# An antibody Fv against a Roadblock/LAMTOR2 protein

The binder covers a surface made of two helices, several neighbouring strands and loops, and the end of the target chain. The target is a Roadblock/LAMTOR2 domain-containing protein from Chloroflexota, possibly just one domain of it. All structures and outcomes here are computed, not measured.

Target: MSTKNHRTTGSTPSPSLQRILEQARNKGGFQVSVLTSTEGLPIITTPSTYNSDLASAMVALLQKVSNEAQRQLGMSEVDEVTIRGRDHTRLVCRRIIVAEDELILVAIVPPGHAYRRVMNWAVREIRRALS

Starting Fv: VH: QVQLKESGPGLVAPSQSLSITCTVSGFSLTSYGVHWVRQPPGKGLEWLGVIKLEGGKSYNSALMSRLSINRDNSKSQVFLKLNSLQTDDTAIYYCARLPSITIFYFDYWGQGTLVTVSA VL: DIQMTQSPASLSASVGETVTITCRASENINFNVAWYQHKQGKSPQLLVYNNNKLAEGVPSRFSGSGSGTQFSLKINSLQPEDFGSYYCQHFDFPSATFGGGTKLEIK

Backbone model:
């Protein structure tokens, strides 16, 4: 019982990363949820048919904006970037750090939907699954 | 260079436990996940489980009641233990490296070690 | 949990022929299919990753394709060294699922 590697038959297995992103999309009513590397390489797209080239371009842009906010405006290390269009659609990006690796969780949030609780939940679940 | 090497008992009796050690070199166990895969004779590859970067574990659900994976980072070793052996646990056992959490394949594999479960 | 159904289970072909091996996923999946060659007495060798990316050093006669639930490995102009077993793999962190394998025998 002193080891942390013991599993019991009474436990439900942790959901996979694909499941976590699907659940986040459903909980938040997001149009799209994407988990990607810092280079913009997709890990998971929901829906699975989403054009990963667009997600890659958005991650690259948001990384550049984050770096400039830190350098030019003196912000502390940026862990979230939100861009809101005039139609109230939001692009939300969250940094997730696990050990030495960094991931970016991206959501496209339609008008009228709150996203913060769902994104926080998703980040926790992703961290737990990868640890 | 990156290497993984399995060391196992060769022959084990049914109902006993199997212990295999994967010794790695060329990388740190805190930076790369190490997975276990086996191949029974005449059959395909079967994923067994993983020990992750921060020490969390995940196991094949069909085997999780009998299977445990542990590591010793200072010795660069990963350990597979399978309890209550049956003859159908005879297989070549491999350890394999996942290069990062953004990579969907194993880039390096050990040479494999045959374990025979026989009375 | 996602299942990978690989076909055919065995295949005989002549040198110079083109063959195709398929995997069907039990639900839609993303960019996380890999293909391995596994020869007797050797470790599995990566051929294709991310559905259709050729691994370093793999001859261009190998190619991968597919999306959604249908994935294929194609081998053009078979060579004698291509005999062996082939496996598709789906990876949905933290776990991997292998197809049942295809044994390729050269006539």
């Amino acid at each position: 019982m002193s080891t942390k590697n013991h599993r019991t038959t009474g436990s439900t297995p942790s959901p996979s990363l694909q499941r976590i992103l699907e659940q986040a999309r459903n909980k938040g009513g997001f149009q799209v949820s994407v988990l990607t590397s810092t280079e913009g390489l997709p890990i998971i797209t929901t829906p699975s048919t989403y054009n990963s080239d667009l997600a890659s371009a958005m991650v690259a842009l948001l990384q550049k904006v984050s770096n400039e906010a830190q350098r030019q405006l003196g912000m502390s290390e940026v862990d979230e970037v939100t861009i809101r269009g005039r139609d109230h659609t939001r692009l939300v990006c969250r940094r997730i750090i696990v050990a030495e690796d960094e991931l970016i969780l991206v959501a496209i949030v339609p008008p009228g939907h709150a996203y913060r609780r769902v994104m926080n939940w998703a980040v926790r679940e992703i961290r737990r699954a990868l640890s | 260079q990156v290497q993984l090497k399995e060391s196992g008992p060769g022959l084990v009796a049914p109902s006993q436990s199997l212990s295999i050690t994967c010794t790695v070199s060329g990388f740190s166990l805190t930076s790369y996940g190490v997975h276990w895969v086996r191949q029974p004779p005449g059959k395909g590859l079967e994923w067994l489980g993983v020990i992750k970067l921060e020490g969390g574990k995940s196991y094949n659900s069909a085997l999780m009641s009998r299977l445990s994976i542990n590591r010793d980072n200072s010795k660069s070793q990963v350990f597979l233990k399978l309890n209550s052996l049956q003859t159908d646990d005879t297989a070549i056992y491999y350890c394999a490296r996942l290069p990062s959490i953004t990579i969907f394949y194993f880039d390096y594999w050990g040479q494999g070690t045959l374990v025979t479960v026989s009375a | 949990d996602i299942q990978m159904t690989q076909s055919p289970a065995s295949l005989s072909a002549s040198v110079g022929e083109t063959v195709t091996i398929t995997c069907r996923a039990s639900e839609n999946i993303n960019f996380n299919v890999a293909w391995y060659q596994h020869k007797q007495g050797k470790s599995p060798q990566l051929l294709v990753y991310n559905n259709n990316k050729l691994a370093e050093g793999v001859p261009s006669r190998f190619s991968g394709s597919g999306s959604g639930t249908q994935f294929s490995l194609k081998i053009n102009s078979l060579q004698p060294e291509d005999f062996g077993s082939y496996y598709c793999q789906h990876f949905d962190f933290p776990s991997a699922t292998f197809g049942g394998g295809t044994k390729l025998e050269i006539k």

Numbering is sequential along each chain, not a standard antibody scheme. Each round mutates the parent, the best design so far.

## The heavy-chain loops

Round 1 changes heavy-chain L to V at position 53 and E to K at position 54, in CDR-H2. L53 rests on target A99, and E54 hydrogen-bonds to target S131. Does the pair improve, impair or maintain binding?

Prediction: it likely improves binding, and becomes the parent. V53 only grazes target A99 and L130, while K54 lies against A99 and S131. Positive charge may suit the nearby acidic residues and chain end, but neither mutation can be credited alone.

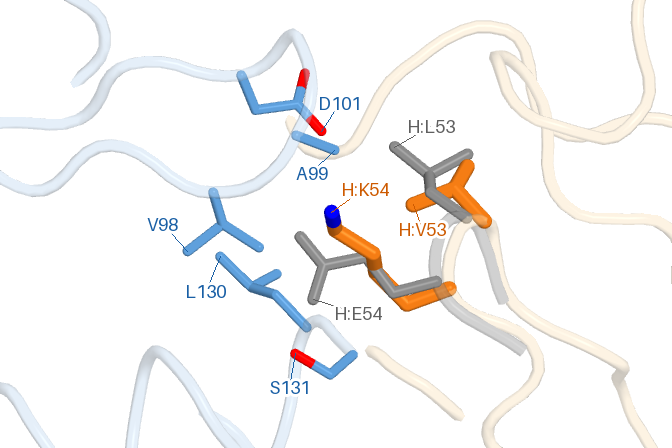
Heavy-chain L to V at 53 and E to K at 54 near target A99, L130 and S131, with old side chains gray, new ones orange and target residues blue. In every panel, a dashed line is a polar contact in that particular model; the text counts only contacts that most of the models share.

Round 2 puts I to W at heavy-chain position 101, in CDR-H3, where I touches target I43, D101, L103 and L130. Could this cost the binder some grip?

Prediction: yes, the grip loosens greatly. W keeps those neighbours and hydrogen-bonds to target D101, but heavy-chain S31 loses its bond to target E100, and light-chain D92 its packing on Q18. The large ring may shift the binder.

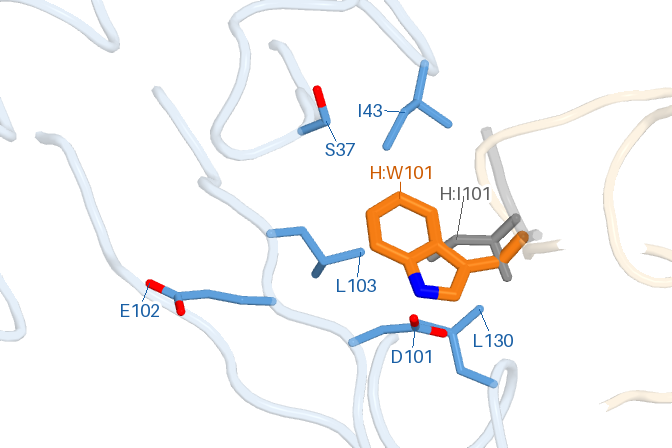
Heavy-chain I to W at 101, with target I43, D101, L103 and L130.

Round 3 tries I to L at that same heavy-chain position 101, amid the same mostly hydrophobic neighbours. Is binding lost?

Prediction: no, it is gained, and L is carried forward. It meets target V98, D101 and L130, while heavy-chain T102 picks up target L103. Branching farther from the backbone probably fits this patch better.

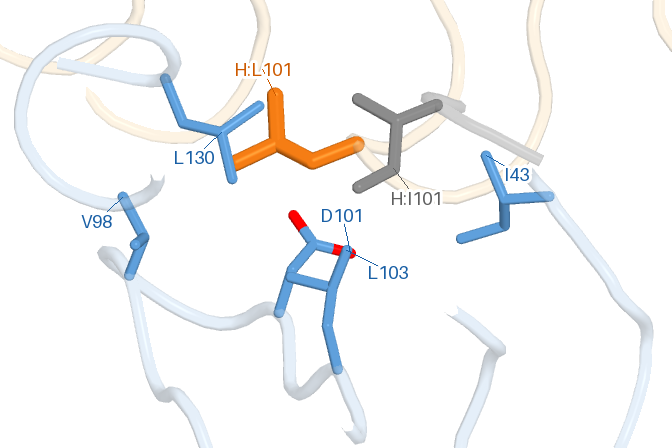
Heavy-chain I to L at 101, with target V98, D101 and L130.

Round 4 combines heavy-chain K to N at position 52 with V to G at position 53. K52 bonds to the target A129 backbone and touches S131; V53 sits by A99. Is this neutral?

Prediction: no, it is highly detrimental. The model cannot place the binder reliably. N may lack the reach of K, and G may loosen the loop, but their effects cannot be separated.

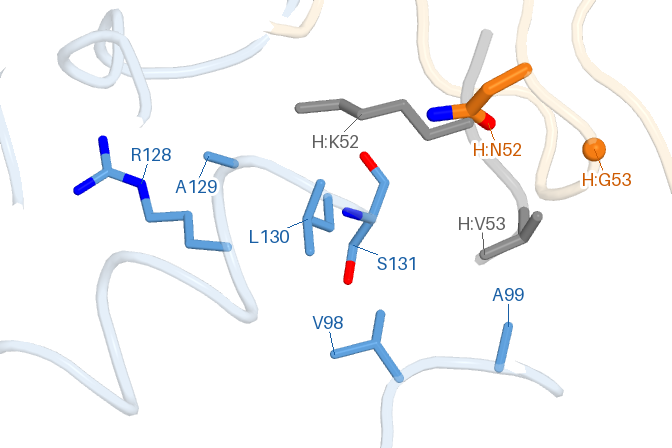
Heavy-chain K to N at 52 and V to G at 53, with target A99, A129 and S131.

Round 5 makes T to G at heavy-chain position 102, which nestles against target S37, I43 and L103. Would this variant outcompete the parent?

Prediction: no, plausibly it would lose. G merely skims target L41, I43 and L103, probably leaving a gap against the strands.

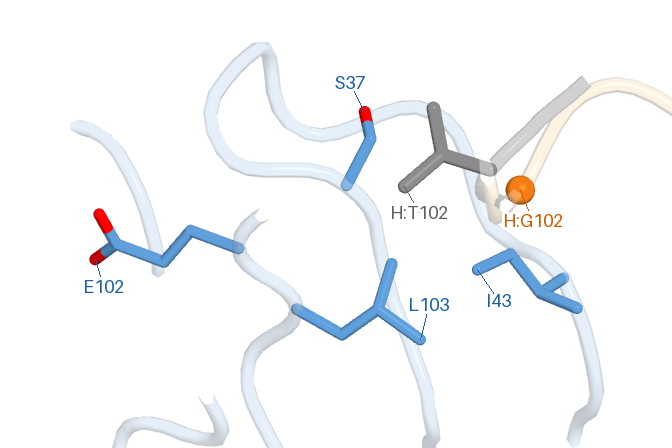
Heavy-chain T to G at 102, with target S37, I43 and L103.

Round 6 brings L to S at heavy-chain position 101, where L contacts target V98, D101 and L130. Gain, loss or no change?

Prediction: loss. S hydrogen-bonds to target D101 and keeps L130, but gives up V98; heavy-chain G55 adds a backbone bond to S131. Polar bonds apparently cannot replace well-fitted hydrophobic packing here.

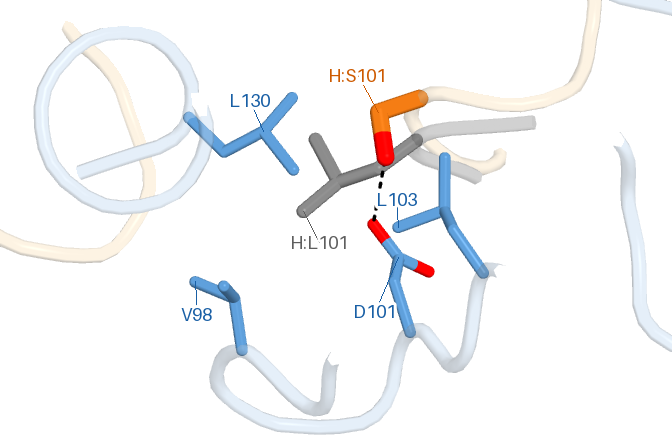
Heavy-chain L to S at 101, with target V98, D101 and L130.

## Around the target's first helix and chain end

Round 7 introduces D to H at light-chain position 92, in CDR-L3. D hydrogen-bonds to target S16 and the Q18 backbone. Does binding improve, suffer or hold?

Prediction: it likely suffers badly. H keeps the S16 bond and touches Q18, but loses the backbone bond. A carboxylate probably suits the exposed amide groups at the start of this helix better.

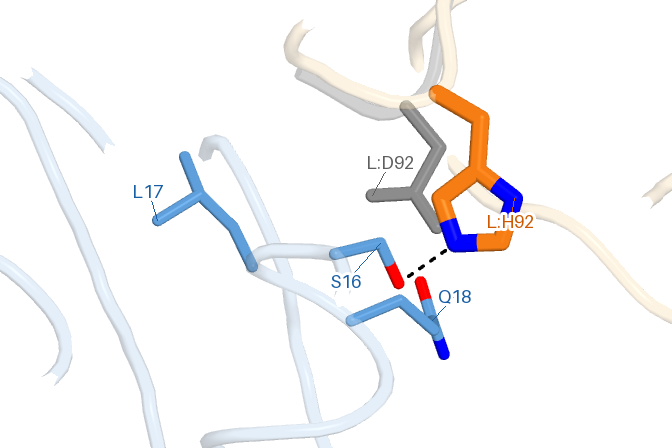
Light-chain D to H at 92, with target S16, L17 and Q18.

Round 8 changes G to N at heavy-chain position 55, which just brushes target S131. Could the grip weaken?

Prediction: no, it stays about as before, and the parent is retained. N is equally peripheral to S131, so its side chain probably has little to engage.

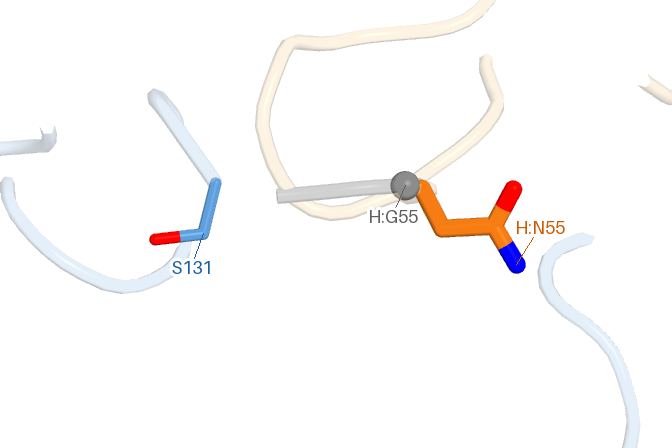
Heavy-chain G to N at 55, with target S131.

Round 9 tests F to R at light-chain position 93. F forms a backbone-to-backbone bond with target L17 and leans on L17 and L130. Is binding lost?

Prediction: yes, it declines steeply. No dependable binding arrangement emerges, perhaps because a long, charged side chain is unwelcome between these leucines.

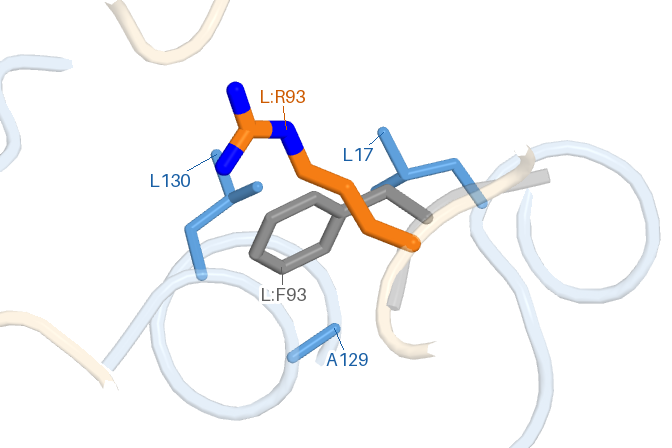
Light-chain F to R at 93, with target L17, A129 and L130.

Round 10 makes S to Y at heavy-chain position 100, in marginal contact with target D101. Is this neutral?

Prediction: no, it is very detrimental. Y also scarcely reaches target D101, so the contacts do not explain the drop.

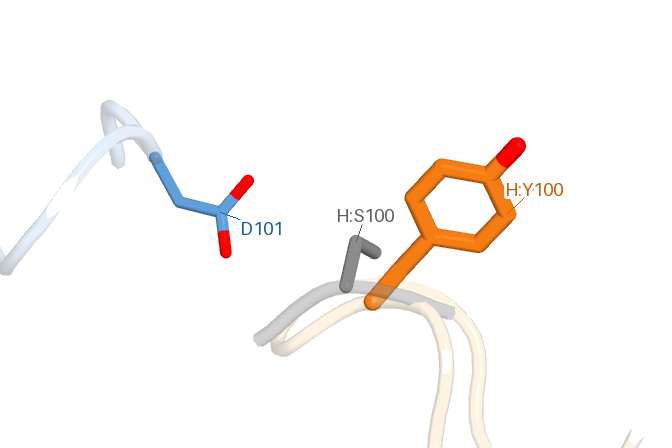
Heavy-chain S to Y at 100, with target D101.

Round 11 puts G to E at heavy-chain position 56, whose backbone bonds to that of target S131. Would the variant outcompete the parent?

Prediction: no, plausibly it would lose by a wide margin. Its placement becomes uncertain. The loop may need glycine's flexibility, or the acid may be repelled by the target's terminal carboxylate.

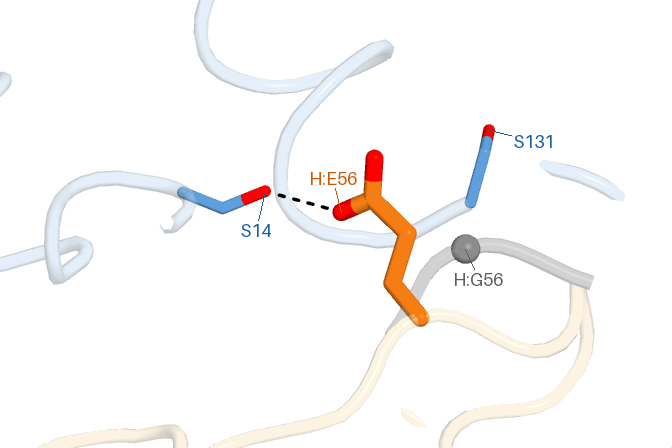
Heavy-chain G to E at 56, with target S14 and S131.

## The light-chain loops and neighbouring CDR-H2

Round 12 tries S to L at light-chain position 95, which has no consistent target contact. Gain, loss or no change?

Prediction: gain, and L joins the parent. It makes no lasting contact either, leaving the benefit unexplained by the interface.

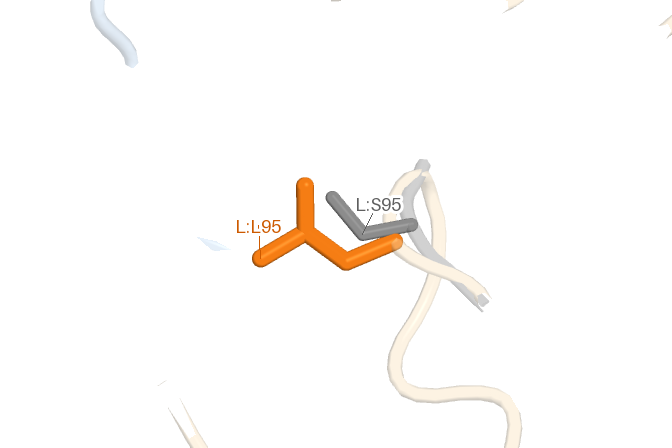
Light-chain S to L at 95, with no target residue close enough to draw.

Round 13 makes F to A at light-chain position 93, where F touches target L17 and L130. Is binding improved, impaired or maintained?

Prediction: likely improved, and A is carried forward. It keeps the L17 packing and backbone bond but leaves L130. Heavy-chain K52 gains target L130 and a bond to the R128 backbone, and V53 reaches S131, although light-chain N30 and heavy-chain F104 shed some contacts. Removing the ring may let CDR-H2 settle closer.

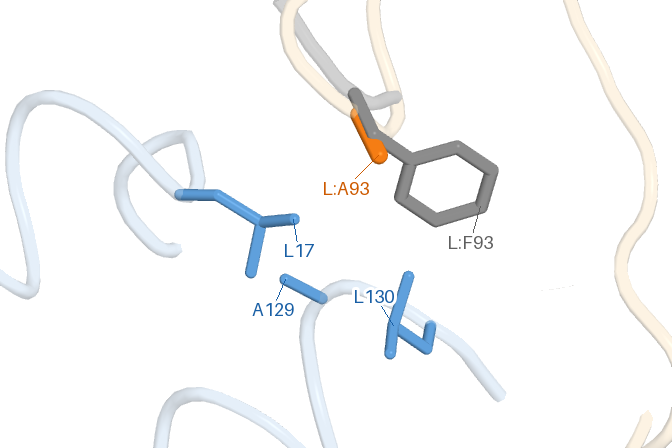
Light-chain F to A at 93, with target L17, A129 and L130.

Round 14 changes S to N at heavy-chain position 58, which does not regularly meet the target. Could this cost some grip?

Prediction: no, the grip is much the same, and the parent stays. N grazes target P13 and S14 while heavy-chain V53 slips off S131, apparently with little net effect.

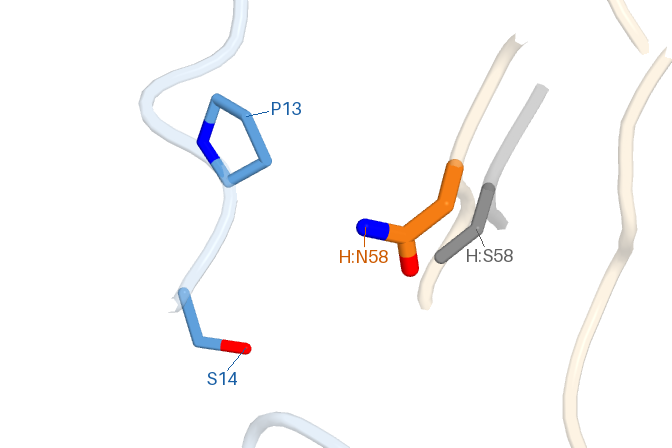
Heavy-chain S to N at 58, with target P13 and S14.

Round 15 introduces F to P at light-chain position 31, in CDR-L1. F covers target P42, I44, T45 and S52. Is binding lost?

Prediction: yes, it declines. P holds none of these contacts. Light-chain N30 shifts from target S48 to I44 and T45, which probably cannot make up for the missing aromatic surface.

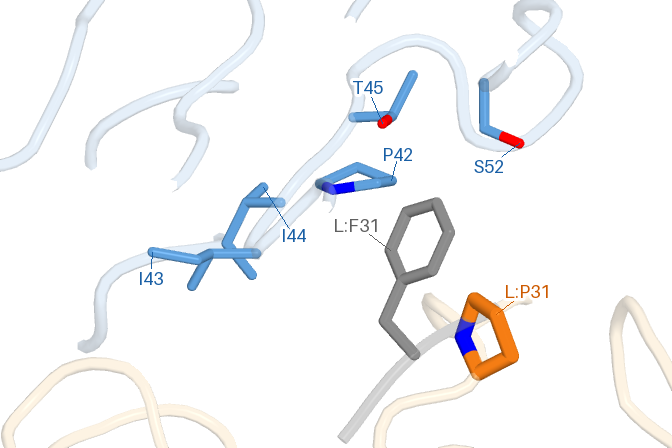
Light-chain F to P at 31, with target P42, I44, T45 and S52.

Round 16 makes A to V at light-chain position 93, where A touches and backbone-bonds to target L17. Is this neutral?

Prediction: no, it is strongly detrimental. V keeps L17 and adds L130, but heavy-chain K52, V53 and F104 lose contacts with target R128, S131 and L130, respectively. Like F, V may hold CDR-H2 away. Size alone cannot explain so large a drop, so branching beside the backbone may matter too.

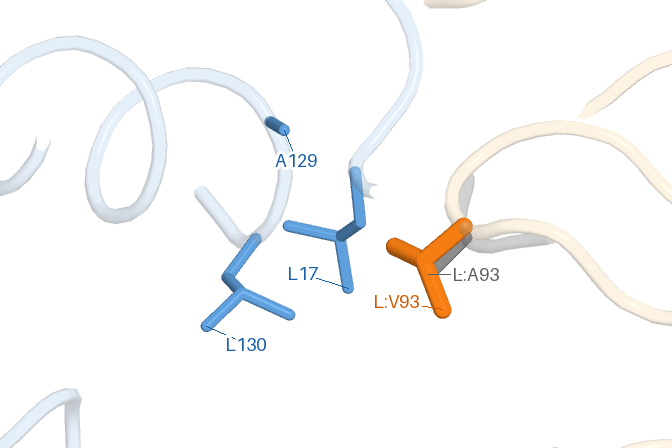
Light-chain A to V at 93, with target L17, A129 and L130.

## What this target wants

The best design comes from round 13. It carries heavy-chain V53, K54 and L101 with light-chain A93 and L95, and is predicted to bind far better than the start, with a confidently modelled interface.

Final Fv: VH: QVQLKESGPGLVAPSQSLSITCTVSGFSLTSYGVHWVRQPPGKGLEWLGVIKVKGGKSYNSALMSRLSINRDNSKSQVFLKLNSLQTDDTAIYYCARLPSLTIFYFDYWGQGTLVTVSA VL: DIQMTQSPASLSASVGETVTITCRASENINFNVAWYQHKQGKSPQLLVYNNNKLAEGVPSRFSGSGSGTQFSLKINSLQPEDFGSYYCQHFDAPLATFGGGTKLEIK

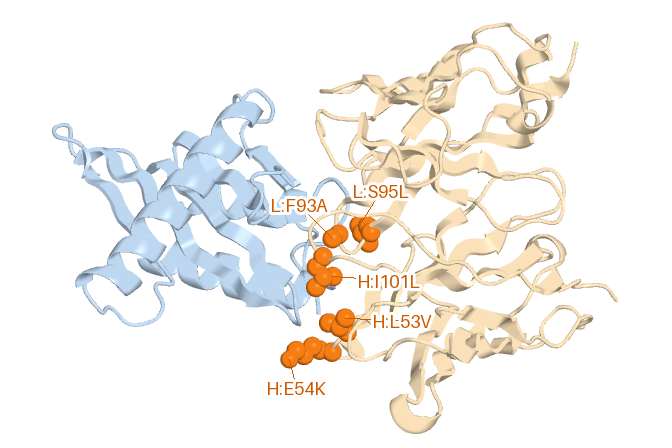
The final complex, with the target pale blue, the binder pale orange and side chains that differ from the start as orange spheres.

On the heavy chain, the predictions favor a medium aliphatic L at 101 against target V98 and L130, with T102 against S37, I43 and L103. At the target's end, R128 to S131, they favor K52 and G56 for hydrogen bonds to the backbone, together with the V53 and K54 pair. Positions 55 and 58 tolerate N.

On the light chain, they favor acidic D92 at the start of the target's first helix, small A93 beside target L17, aromatic F31 over target P42, I44 and T45, and L95 for reasons the contacts do not reveal.

They argue against large rings at heavy-chain 100 or 101, stripping down the side chains at 101, 102 or the 52 and 53 pair, and an acid at 56. On the light chain, they disfavor P at 31, H at 92, and R or V at 93. An added hydrogen bond or contact does not by itself improve predicted binding.